The target was a bacterial DUF2442 domain-containing protein, with the sequence: MYLAVKEVKPLRDYQLELTFENGEKRIFDMKPYLDKGIYKELKDENKFKTVRISFDSIEWCNQADIDPEFLYKKSVECVLQ

The starting binder was a 123-residue nanobody (VHH), with the sequence: DVQLVESGGGLVQPGGSLRLSCAASGFTFSEKYMSWFRQAPGKEREFIGAISDIFDYPYYADSEKGRFTISRDNSKNTLYLQMNSLRPEDTAVYYCAAASSWRVRTEEDLDYWGQGTLVTVSS

In silico complex, binder last:
């Protein structure tokens, strides 16, 4: 079972702020994946910034997407400072 | 031309193991989500698990109890399903499938299908 992603915000340094359907806000670092397949195109910051919510997860303009279970598992909780 | 060809099915005794293979051609293998489904006689096709193209990370249906392992070998364009501790209820036709989208848990969202390989678990 996965938690749906309700909001996504592209940040600096290829980071994504994700809000999941349970209200958690988490940071997902895209950098480890930018050398893989279709995700190489996202090194272009203009393409990286196209990220949007799609089908309970996220998608970029080049149709790259990520499984929401993976996003939750590999993200870290935002700590209020 | 896209082809997915399953192999490795057959007759096996309860408690046994099988390794299924899915040979892929006609697309860039490392850029697809790949999944396994099965269909037992008289039942709907059910999702077993998938592996994503971004990170070689397998994920499985909630009903799976850790007896099955999905892996892929990009150098051979081959997807694998290792099945251990087989039971009679695992008897089914096993299919591999591919999609460009993470949505590989629902058969309607898959772009390509193999023809299937029969696994029979019986004493």
């Amino acid at each position: 079972m996965y938690l749906a992603v309700k909001e996504v915000k592209p940040l600096r340094d290829y980071q994504l702020e994700l809000t999941f359907e349970n209200g958690e806000k988490r940071i997902f670092d895209m950098k480890p994946y930018l050398d893989k397949g279709i995700y190489k195109e996202l090194k272009d910051e203009n393409k990286f910034k196209t990220v949007r919510i799609s089908f309970d997860s996220i998608e970029w303009c080049n149709q790259a997407d990520i499984d929401p279970e993976f996003l939750y598992k590999k993200s870290v909780e935002c700590v209020l400072q | 031309d896209v082809q997915l060809v399953e192999s490795g099915g057959g007759l096996v005794q309860p408690g046994g193991s099988l390794r299924l293979s899915c040979a892929a051609s006609g697309f860039t293998f490392s850029e697809k989500y790949m999944s396994w489904f099965r269909q037992a006689p008289g039942k709907e096709r059910e999702f077993i698990g998938a592996i994503s193209d971004i990170f070689d990370y397998p994920y499985y249906a909630d009903s799976e109890k850790g007896r099955f392992t999905i892996s892929r070998d990009n150098s051979k364009n081959t997807l694998y399903l290792q099945m251990n501790s087989l039971r009679p209820e695992d008897t089914a036709v096993y299919y591999c499938a591919a999609a460009s989208s993470w949505r590989v848990r629902t058969e309607e969202d898959l772009d390509y299908w193999g023809q299937g390989t029969l696994v029979t678990v019986s004493s």

Residues were numbered sequentially along each chain, without an antibody numbering scheme. The site on the target combined a hydrophobic patch, formed by the helical residues Tyr33, Ile38, Tyr39 and Phe70 together with Ile66, and an acidic stretch comprising Asp65, Asp67 and Glu69. The starting nanobody met the patch with CDR2 and the acidic stretch with side chains from all three CDRs, while its framework residue Asp62 reached target Met1. All structures, and all judgements of whether a replacement increased, reduced or maintained binding, were computed rather than measured. Each round began from the best design so far, termed the parent sequence.

In the Ile54Leu + Ser101Val variant of the first round, the interaction with the target was predicted to be greatly weakened. Ile54 in CDR2 had rested against target Tyr33 and Tyr39, whereas Ser101 in CDR3 had only grazed target Asp65. The variant could not be placed reliably, leaving the effects of altered branching and added bulk unresolved.

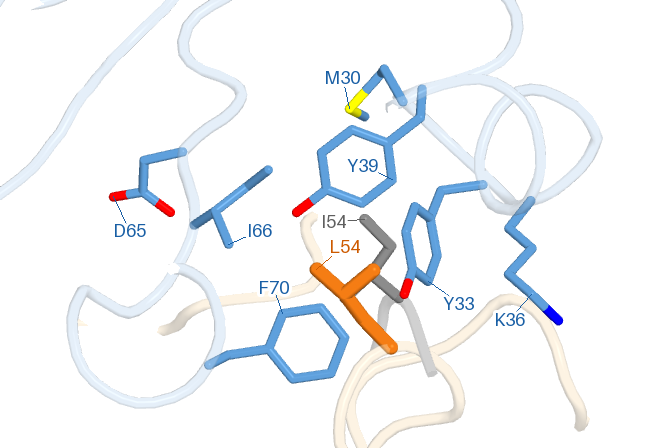
Ile54Leu near target Tyr33, Tyr39 and Phe70, with the old side chain in gray, the new one in orange and target residues in blue. In every panel, a dashed line is a polar contact in that particular model; the text follows the consensus of the predictions, so the two can differ.

The Tyr33Met + Arg103Tyr variant, modelled with the target, appeared a much weaker binder and adopted no dependable orientation. Binder Tyr33 in CDR1 had hydrogen-bonded to the side chain and backbone of target Asp65, and Arg103 in CDR3 had lain against target Phe55. Methionine's lack of a hydroxyl group may have contributed, although neither replacement was tested alone.

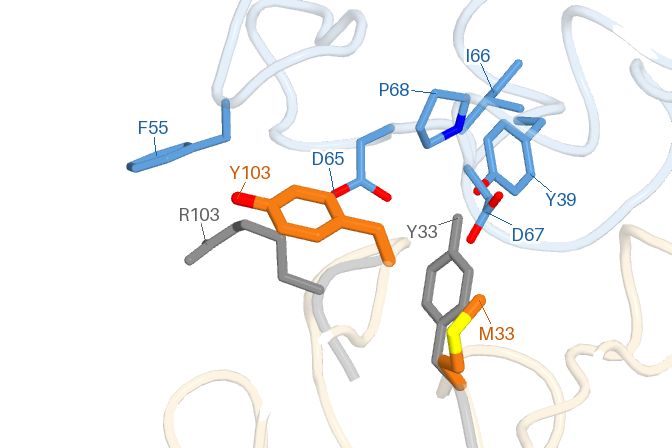
Tyr33Met + Arg103Tyr laid onto the parent's pose, near target Phe55, Asp65 and Asp67.

As for Tyr59Gln + Ser100Pro, it was predicted to bind far worse. Tyr59 in CDR2 had packed against and hydrogen-bonded to target Asp67, while Ser100 in CDR3 had scarcely reached target Asp65. No trustworthy complex emerged; both the missing ring and the backbone restriction imposed by proline were plausible causes.

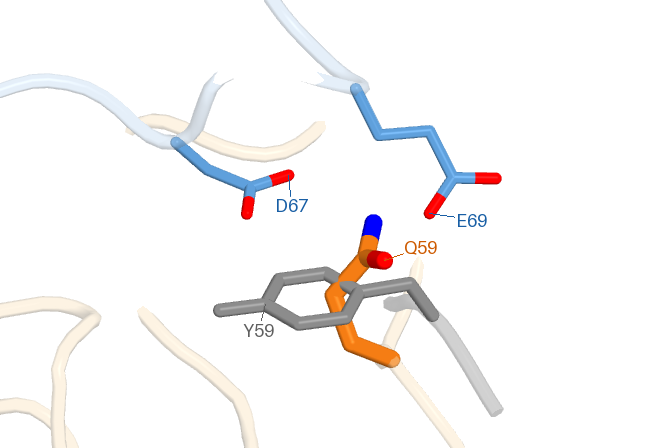
Tyr59Gln beside target Asp67 and Glu69.

In the Ile54Tyr + Trp102Met variant, the computed interaction was again severely weakened, and its geometry was uncertain. Trp102 in CDR3 had contacted target Tyr2, Phe55, Ser57 and the segment from Asp65 to Pro68. Methionine probably could not cover so broad a surface, but a larger residue at binder position 54 might also have crowded the target's tyrosines.

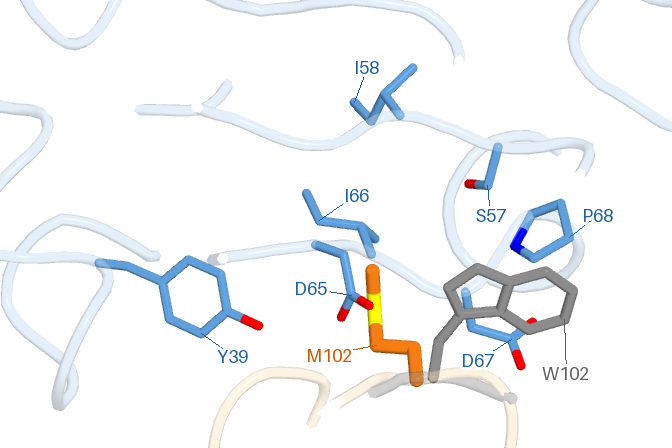
Trp102Met laid onto the parent's pose, near target Ser57, Asp65, Ile66 and Pro68.

When modelled, Ser101Gly + Arg105Tyr seemed a weaker binder, without a well-defined position on the target. Whereas Ser101 had been peripheral, Arg105 in CDR3 had formed salt bridges with target Asp67 and Glu69, which a neutral tyrosine could not reproduce. The starting design remained the parent sequence.

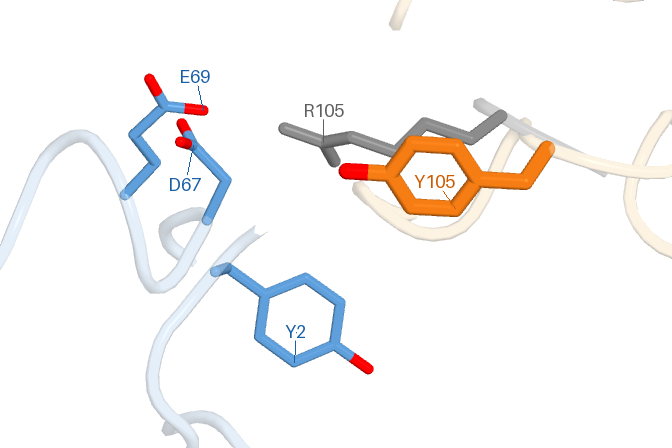
Arg105Tyr beside target Tyr2, Asp67 and Glu69.

The sixth round introduced Asp53Tyr + Phe55Leu in CDR2, which was predicted to bind better. Asp53 had only brushed target Tyr39, whereas Tyr53 packed against target Ile38. Leu55 kept the contacts with target Tyr33 and Phe70 and exchanged Ile66 for Tyr39. Binder Ile54 also gained target Gly37, although binder Tyr33 lost its hydrogen bond to the Asp65 backbone. Removing a negative charge near an acidic surface may have helped, as may the smaller residue at position 55. Both replacements entered the parent sequence.

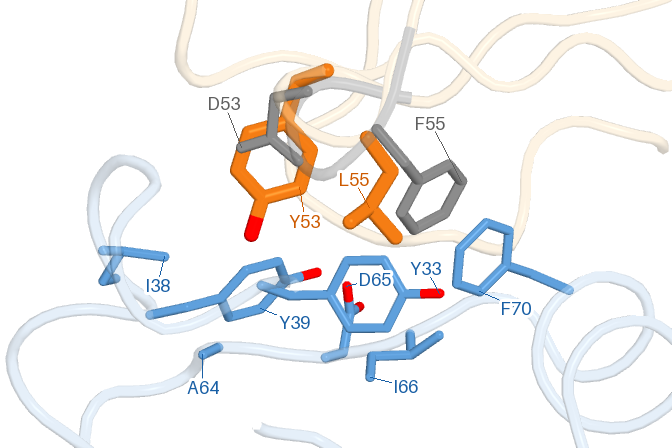
Asp53Tyr + Phe55Leu among target Tyr33, Ile38, Tyr39 and Phe70.

With Ser101Gly alone, the predicted interaction was essentially preserved. Glycine, like serine, made only glancing contact with target Asp65, though binder Trp102 lost touch with target Phe55. The replacement was not retained, but its neutrality suggested that Arg105Tyr had caused the decline in the fifth round.

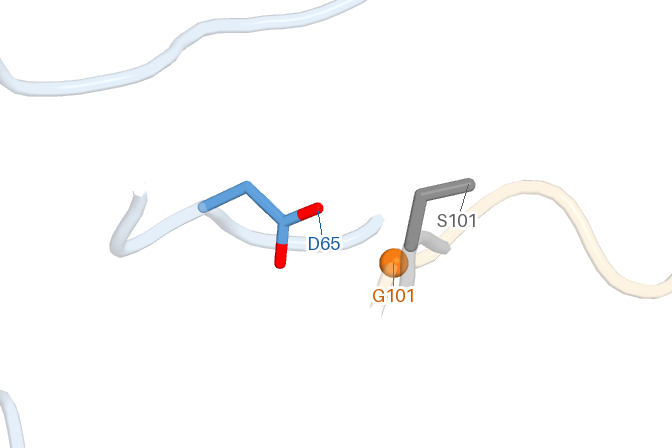
Ser101Gly beside target Asp65.

The Tyr53Phe + Arg103Glu variant appeared in the model to be a much weaker binder. The original residues had contacted target Ile38 and Phe55, respectively, and no reliable arrangement was found for their successors. Reversing a positive charge near an acidic site seemed more disruptive than removing a hydroxyl group, but the pairing left this unproven.

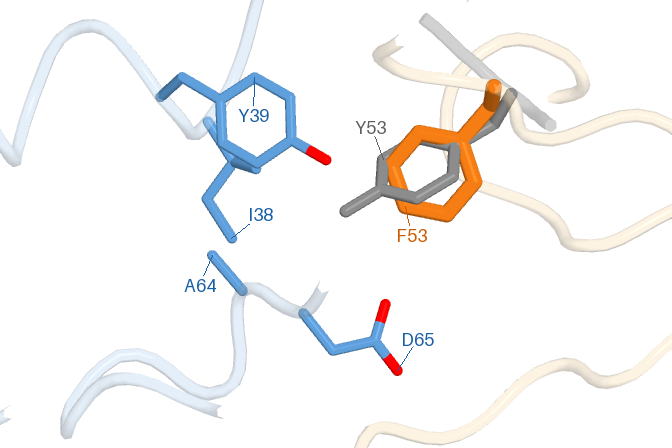
Tyr53Phe laid onto the parent's pose, near target Ile38, Tyr39 and Asp65.

For Tyr59Arg, the prediction was poorer binding. Arginine still lay against target Asp67 and exchanged the hydrogen bond for a salt bridge. Elsewhere, however, binder Asp62 lost its hydrogen bond to target Met1, and Trp102 and Arg105 lost their packing against target Phe55 and Tyr2, respectively. The new charge pair apparently did not repay these losses.

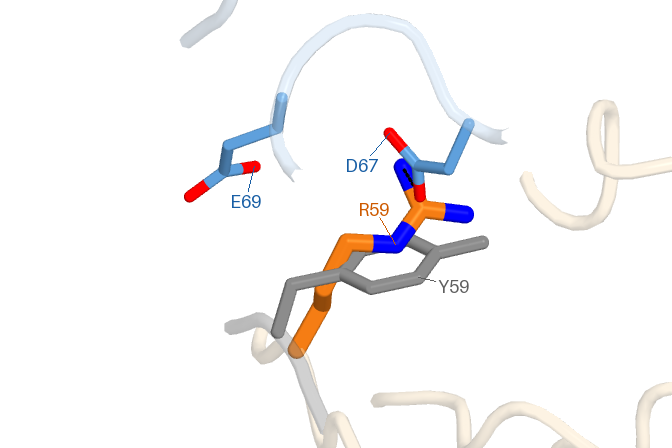
Tyr59Arg beside target Asp67 and Glu69.

In the Tyr53His variant, the computed interaction was about unchanged. Histidine gave up the packing against target Ile38 and only skimmed Tyr39, implying that this packing had contributed little to the gain in the sixth round. The parent sequence kept Tyr53.

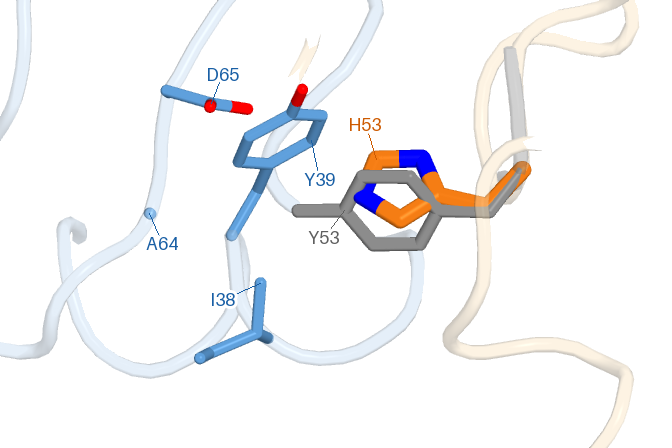
Tyr53His near target Ile38, Tyr39 and Asp65.

The Trp102Arg variant, modelled with the target, was seemingly a far weaker binder and could not be positioned with confidence. Tryptophan had spread across target Tyr2, Phe55 to Ser57 and Asp65 to Pro68, with its backbone hydrogen-bonded to Asp65. This isolated replacement suggested that a complementary charge could not substitute for the broad indole ring, even among acidic residues.

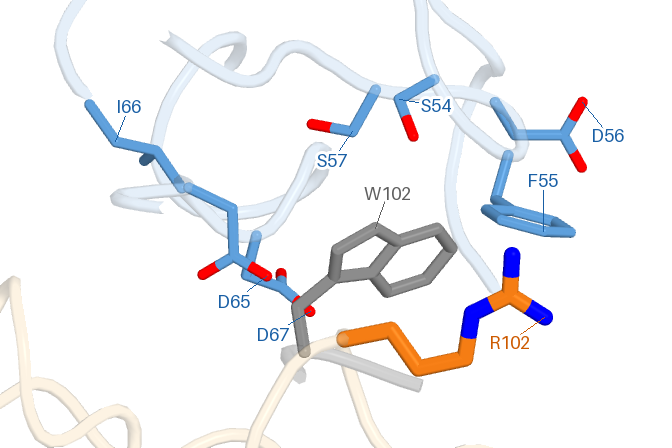
Trp102Arg laid onto the parent's pose, near target Phe55, Asp56, Asp65 and Asp67.

The twelfth round tested Glu31Asp + Leu55Ile, which was expected to bind better. Position 31 in CDR1 made no persistent target contact with either residue. Ile55 retained target Phe70 but lacked leucine's contacts with target Tyr33 and Tyr39, and binder Ile54 lost target Gly37. The contacts therefore did not explain the improvement. Both replacements were carried forward.

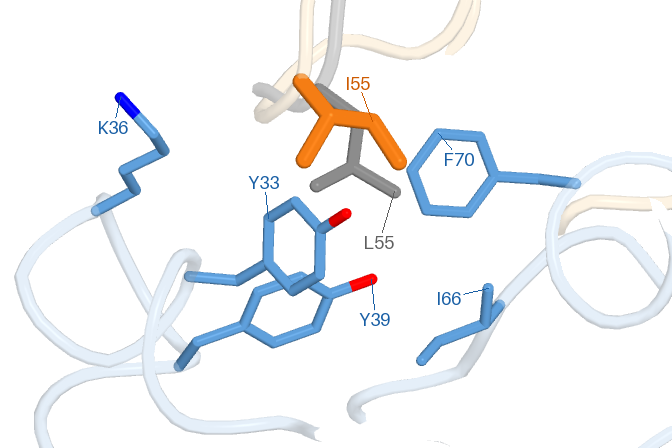
Leu55Ile among target Tyr33, Tyr39 and Phe70.

In the Ile55Trp + Ser101Pro variant, the predicted interaction was greatly weakened, and no credible complex was obtained. Ile55 had rested on target Phe70, with Ser101 at the margin of target Asp65. Tryptophan may have been too large for the patch, or proline may have distorted the loop immediately before binder Trp102.

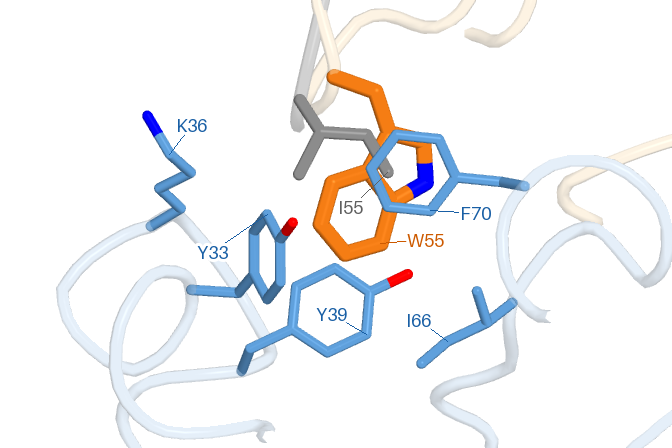
Ile55Trp near target Tyr33, Tyr39, Ile66 and Phe70.

Modelling of Tyr33Arg + Ile55Phe indicated a weaker binder. Arg33 kept tyrosine's hydrogen bond to the target Asp65 backbone and formed salt bridges with Asp65 and Asp67, while binder Phe55 extended beyond target Phe70 to Tyr33, Tyr39 and Ile66. Binder Arg105, however, lost its bridge to Asp67. The arginines may have competed for this carboxylate, or the phenyl ring may have fitted poorly despite its wider contacts.

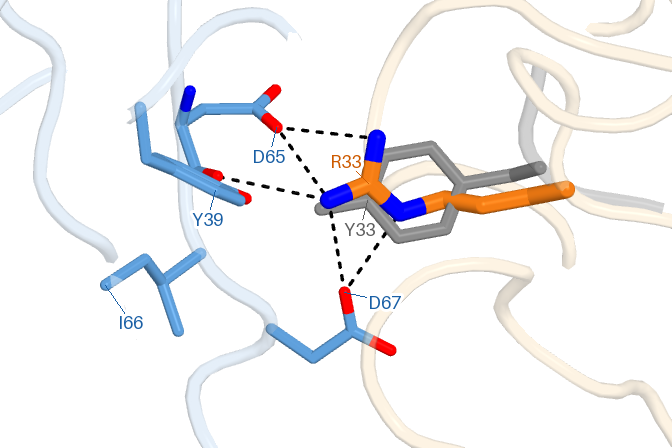
Tyr33Arg near target Tyr39, Asp65 and Asp67.

As for Tyr53Trp + Ile55Val, it was predicted to bind far worse. The parent residues had packed against target Ile38 and Phe70, respectively. Enlarging one while shortening the other may have spoiled the fit of CDR2, but the variant's placement was too uncertain to confirm this.

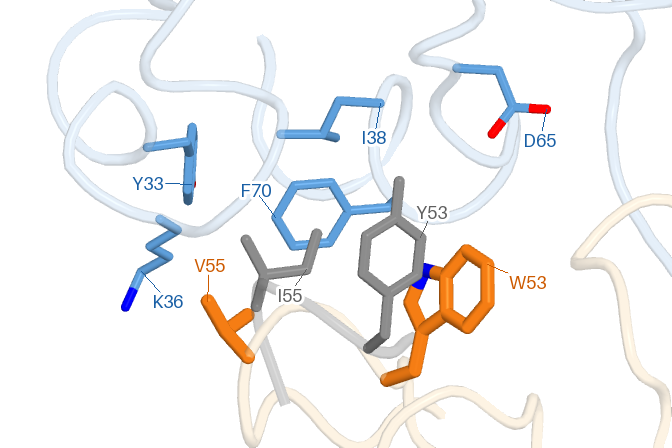
Tyr53Trp + Ile55Val near target Tyr33, Ile38, Asp65 and Phe70.

In the Tyr57Lys + Ser101Gly variant, the computed interaction was much weakened, with no settled binding mode. Tyr57 in CDR2 had lain against target Phe70 and Lys74. Since Ser101Gly had been tolerated in an earlier parent, the likelier cause was Tyr57Lys, which removed an aromatic surface and introduced a positive charge near target Lys73 and Lys74.

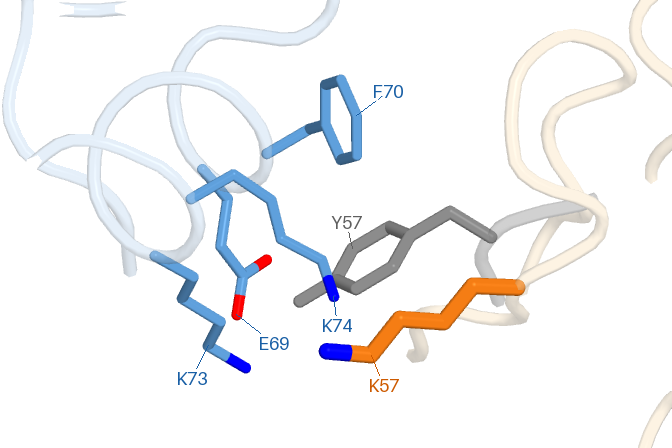
Tyr57Lys beside target Glu69, Phe70, Lys73 and Lys74.

The Tyr53Arg variant, modelled in complex with the target, appeared a stronger binder. In place of tyrosine's packing against target Ile38, arginine formed a salt bridge with Asp65 and a hydrogen bond to the Gln63 backbone. The neighbouring binder residue Ile54 meanwhile gained target Gly37 and Ile38. A long cationic side chain thus seemed to add polar anchoring while Ile54 took over the hydrophobic contact. Arg53 joined the parent sequence.

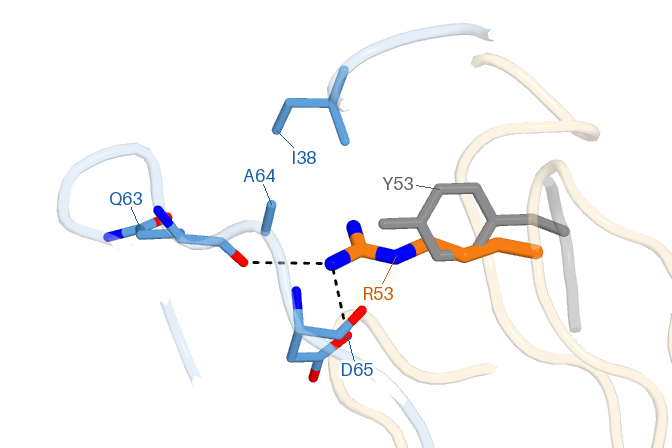
Tyr53Arg among target Ile38, Gln63, Ala64 and Asp65.

For Ile54Leu + Tyr59Arg, the prediction was far poorer binding. Ile54 had lain along target Lys36 to Tyr39, whereas leucine contacted target Tyr33, Tyr39 and Phe70. Arg59 bridged to target Glu69 but gave up tyrosine's hold on Asp67. Binder Asp31 gained target Gly37 and Ile38, and binder Tyr33 gained Asp67, yet Arg53 lost its bond to target Gln63 and Ile55 lost target Tyr33 and Tyr39. Together these changes suggested an unfavorable shift of the interface.

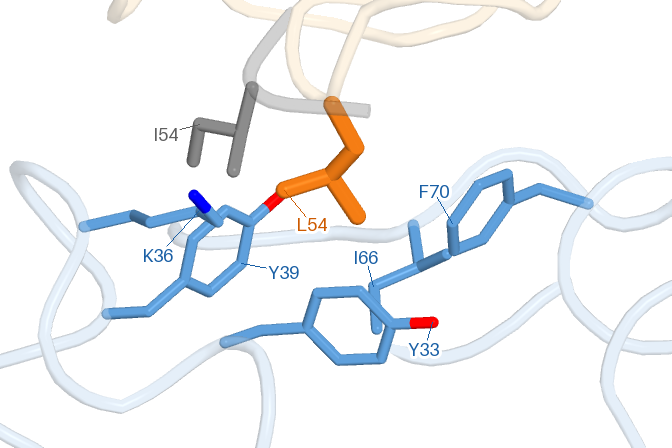
Ile54Leu near target Tyr33, Tyr39 and Phe70, with the parent laid onto the variant's pose.

In the Ile55Phe variant, the interaction was predicted to be greatly weakened. Phenylalanine kept the contacts that isoleucine made in this parent, with target Tyr33, Tyr39 and Phe70, and added Ile66. However, binder Arg53 lost its hydrogen bond to target Gln63, and Ile54 lost target Gly37 and Ile38. The larger ring apparently gained its own packing at the expense of its CDR2 neighbours.

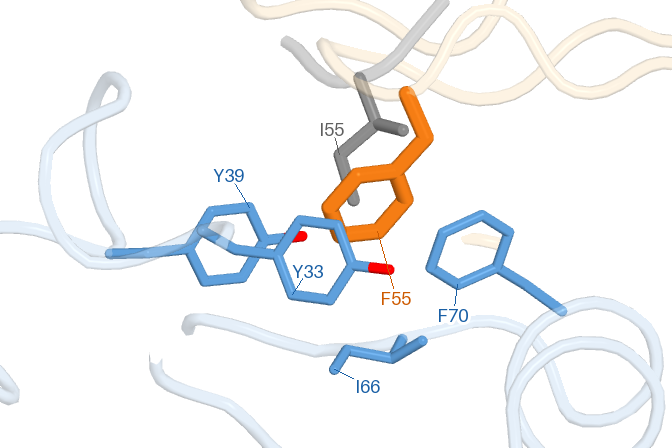
Ile55Phe among target Tyr33, Tyr39, Ile66 and Phe70.

The best design overall was that of the seventeenth round, which differed from the start by Glu31Asp + Asp53Arg + Phe55Ile. It was predicted to bind far better than the starting nanobody, through a confidently modelled interface, and had the sequence: DVQLVESGGGLVQPGGSLRLSCAASGFTFSDKYMSWFRQAPGKEREFIGAISRIIDYPYYADSEKGRFTISRDNSKNTLYLQMNSLRPEDTAVYYCAAASSWRVRTEEDLDYWGQGTLVTVSS

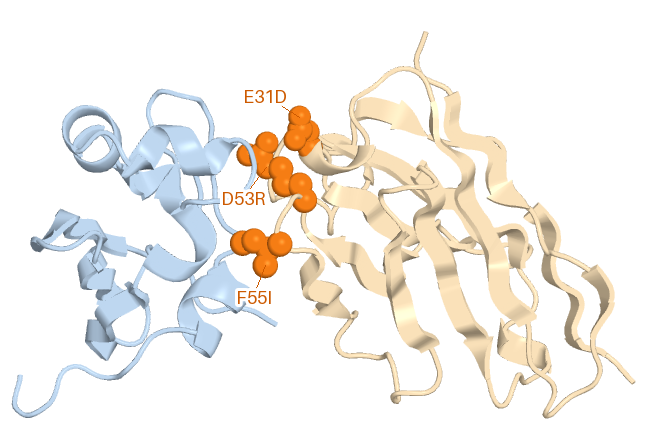
The whole final complex, with the target in pale blue, the binder in pale orange and the side chains of Glu31Asp + Asp53Arg + Phe55Ile as orange spheres.

Taken together, the predictions favored a binder that met the hydrophobic patch with medium-sized branched side chains and the acidic stretch with both aromatic rings and selectively placed arginines. Single replacements gave the firmest support to arginine at binder position 53, reaching target Gln63 and Asp65; isoleucine at 55, against the target's aromatic residues; tyrosine at 59, on target Asp67; and tryptophan at 102, spanning the target's loops. Paired replacements argued more tentatively for keeping binder Tyr33 as a hydrogen-bonding partner, Ile54, Tyr57 and Arg103 for packing, and Arg105 for its salt bridges. Position 101 tolerated glycine, and the contribution of Asp31 remained unknown.

The predictions disfavored a large aromatic residue at position 55 and arginine in place of the rings at 59 and 102. Prolines in CDR3 and an acidic residue at 103 were also suspect, though never tested alone. Above all, the models did not favor an added salt bridge or hydrophobic contact when it came at the cost of the packing and hydrogen bonds around it.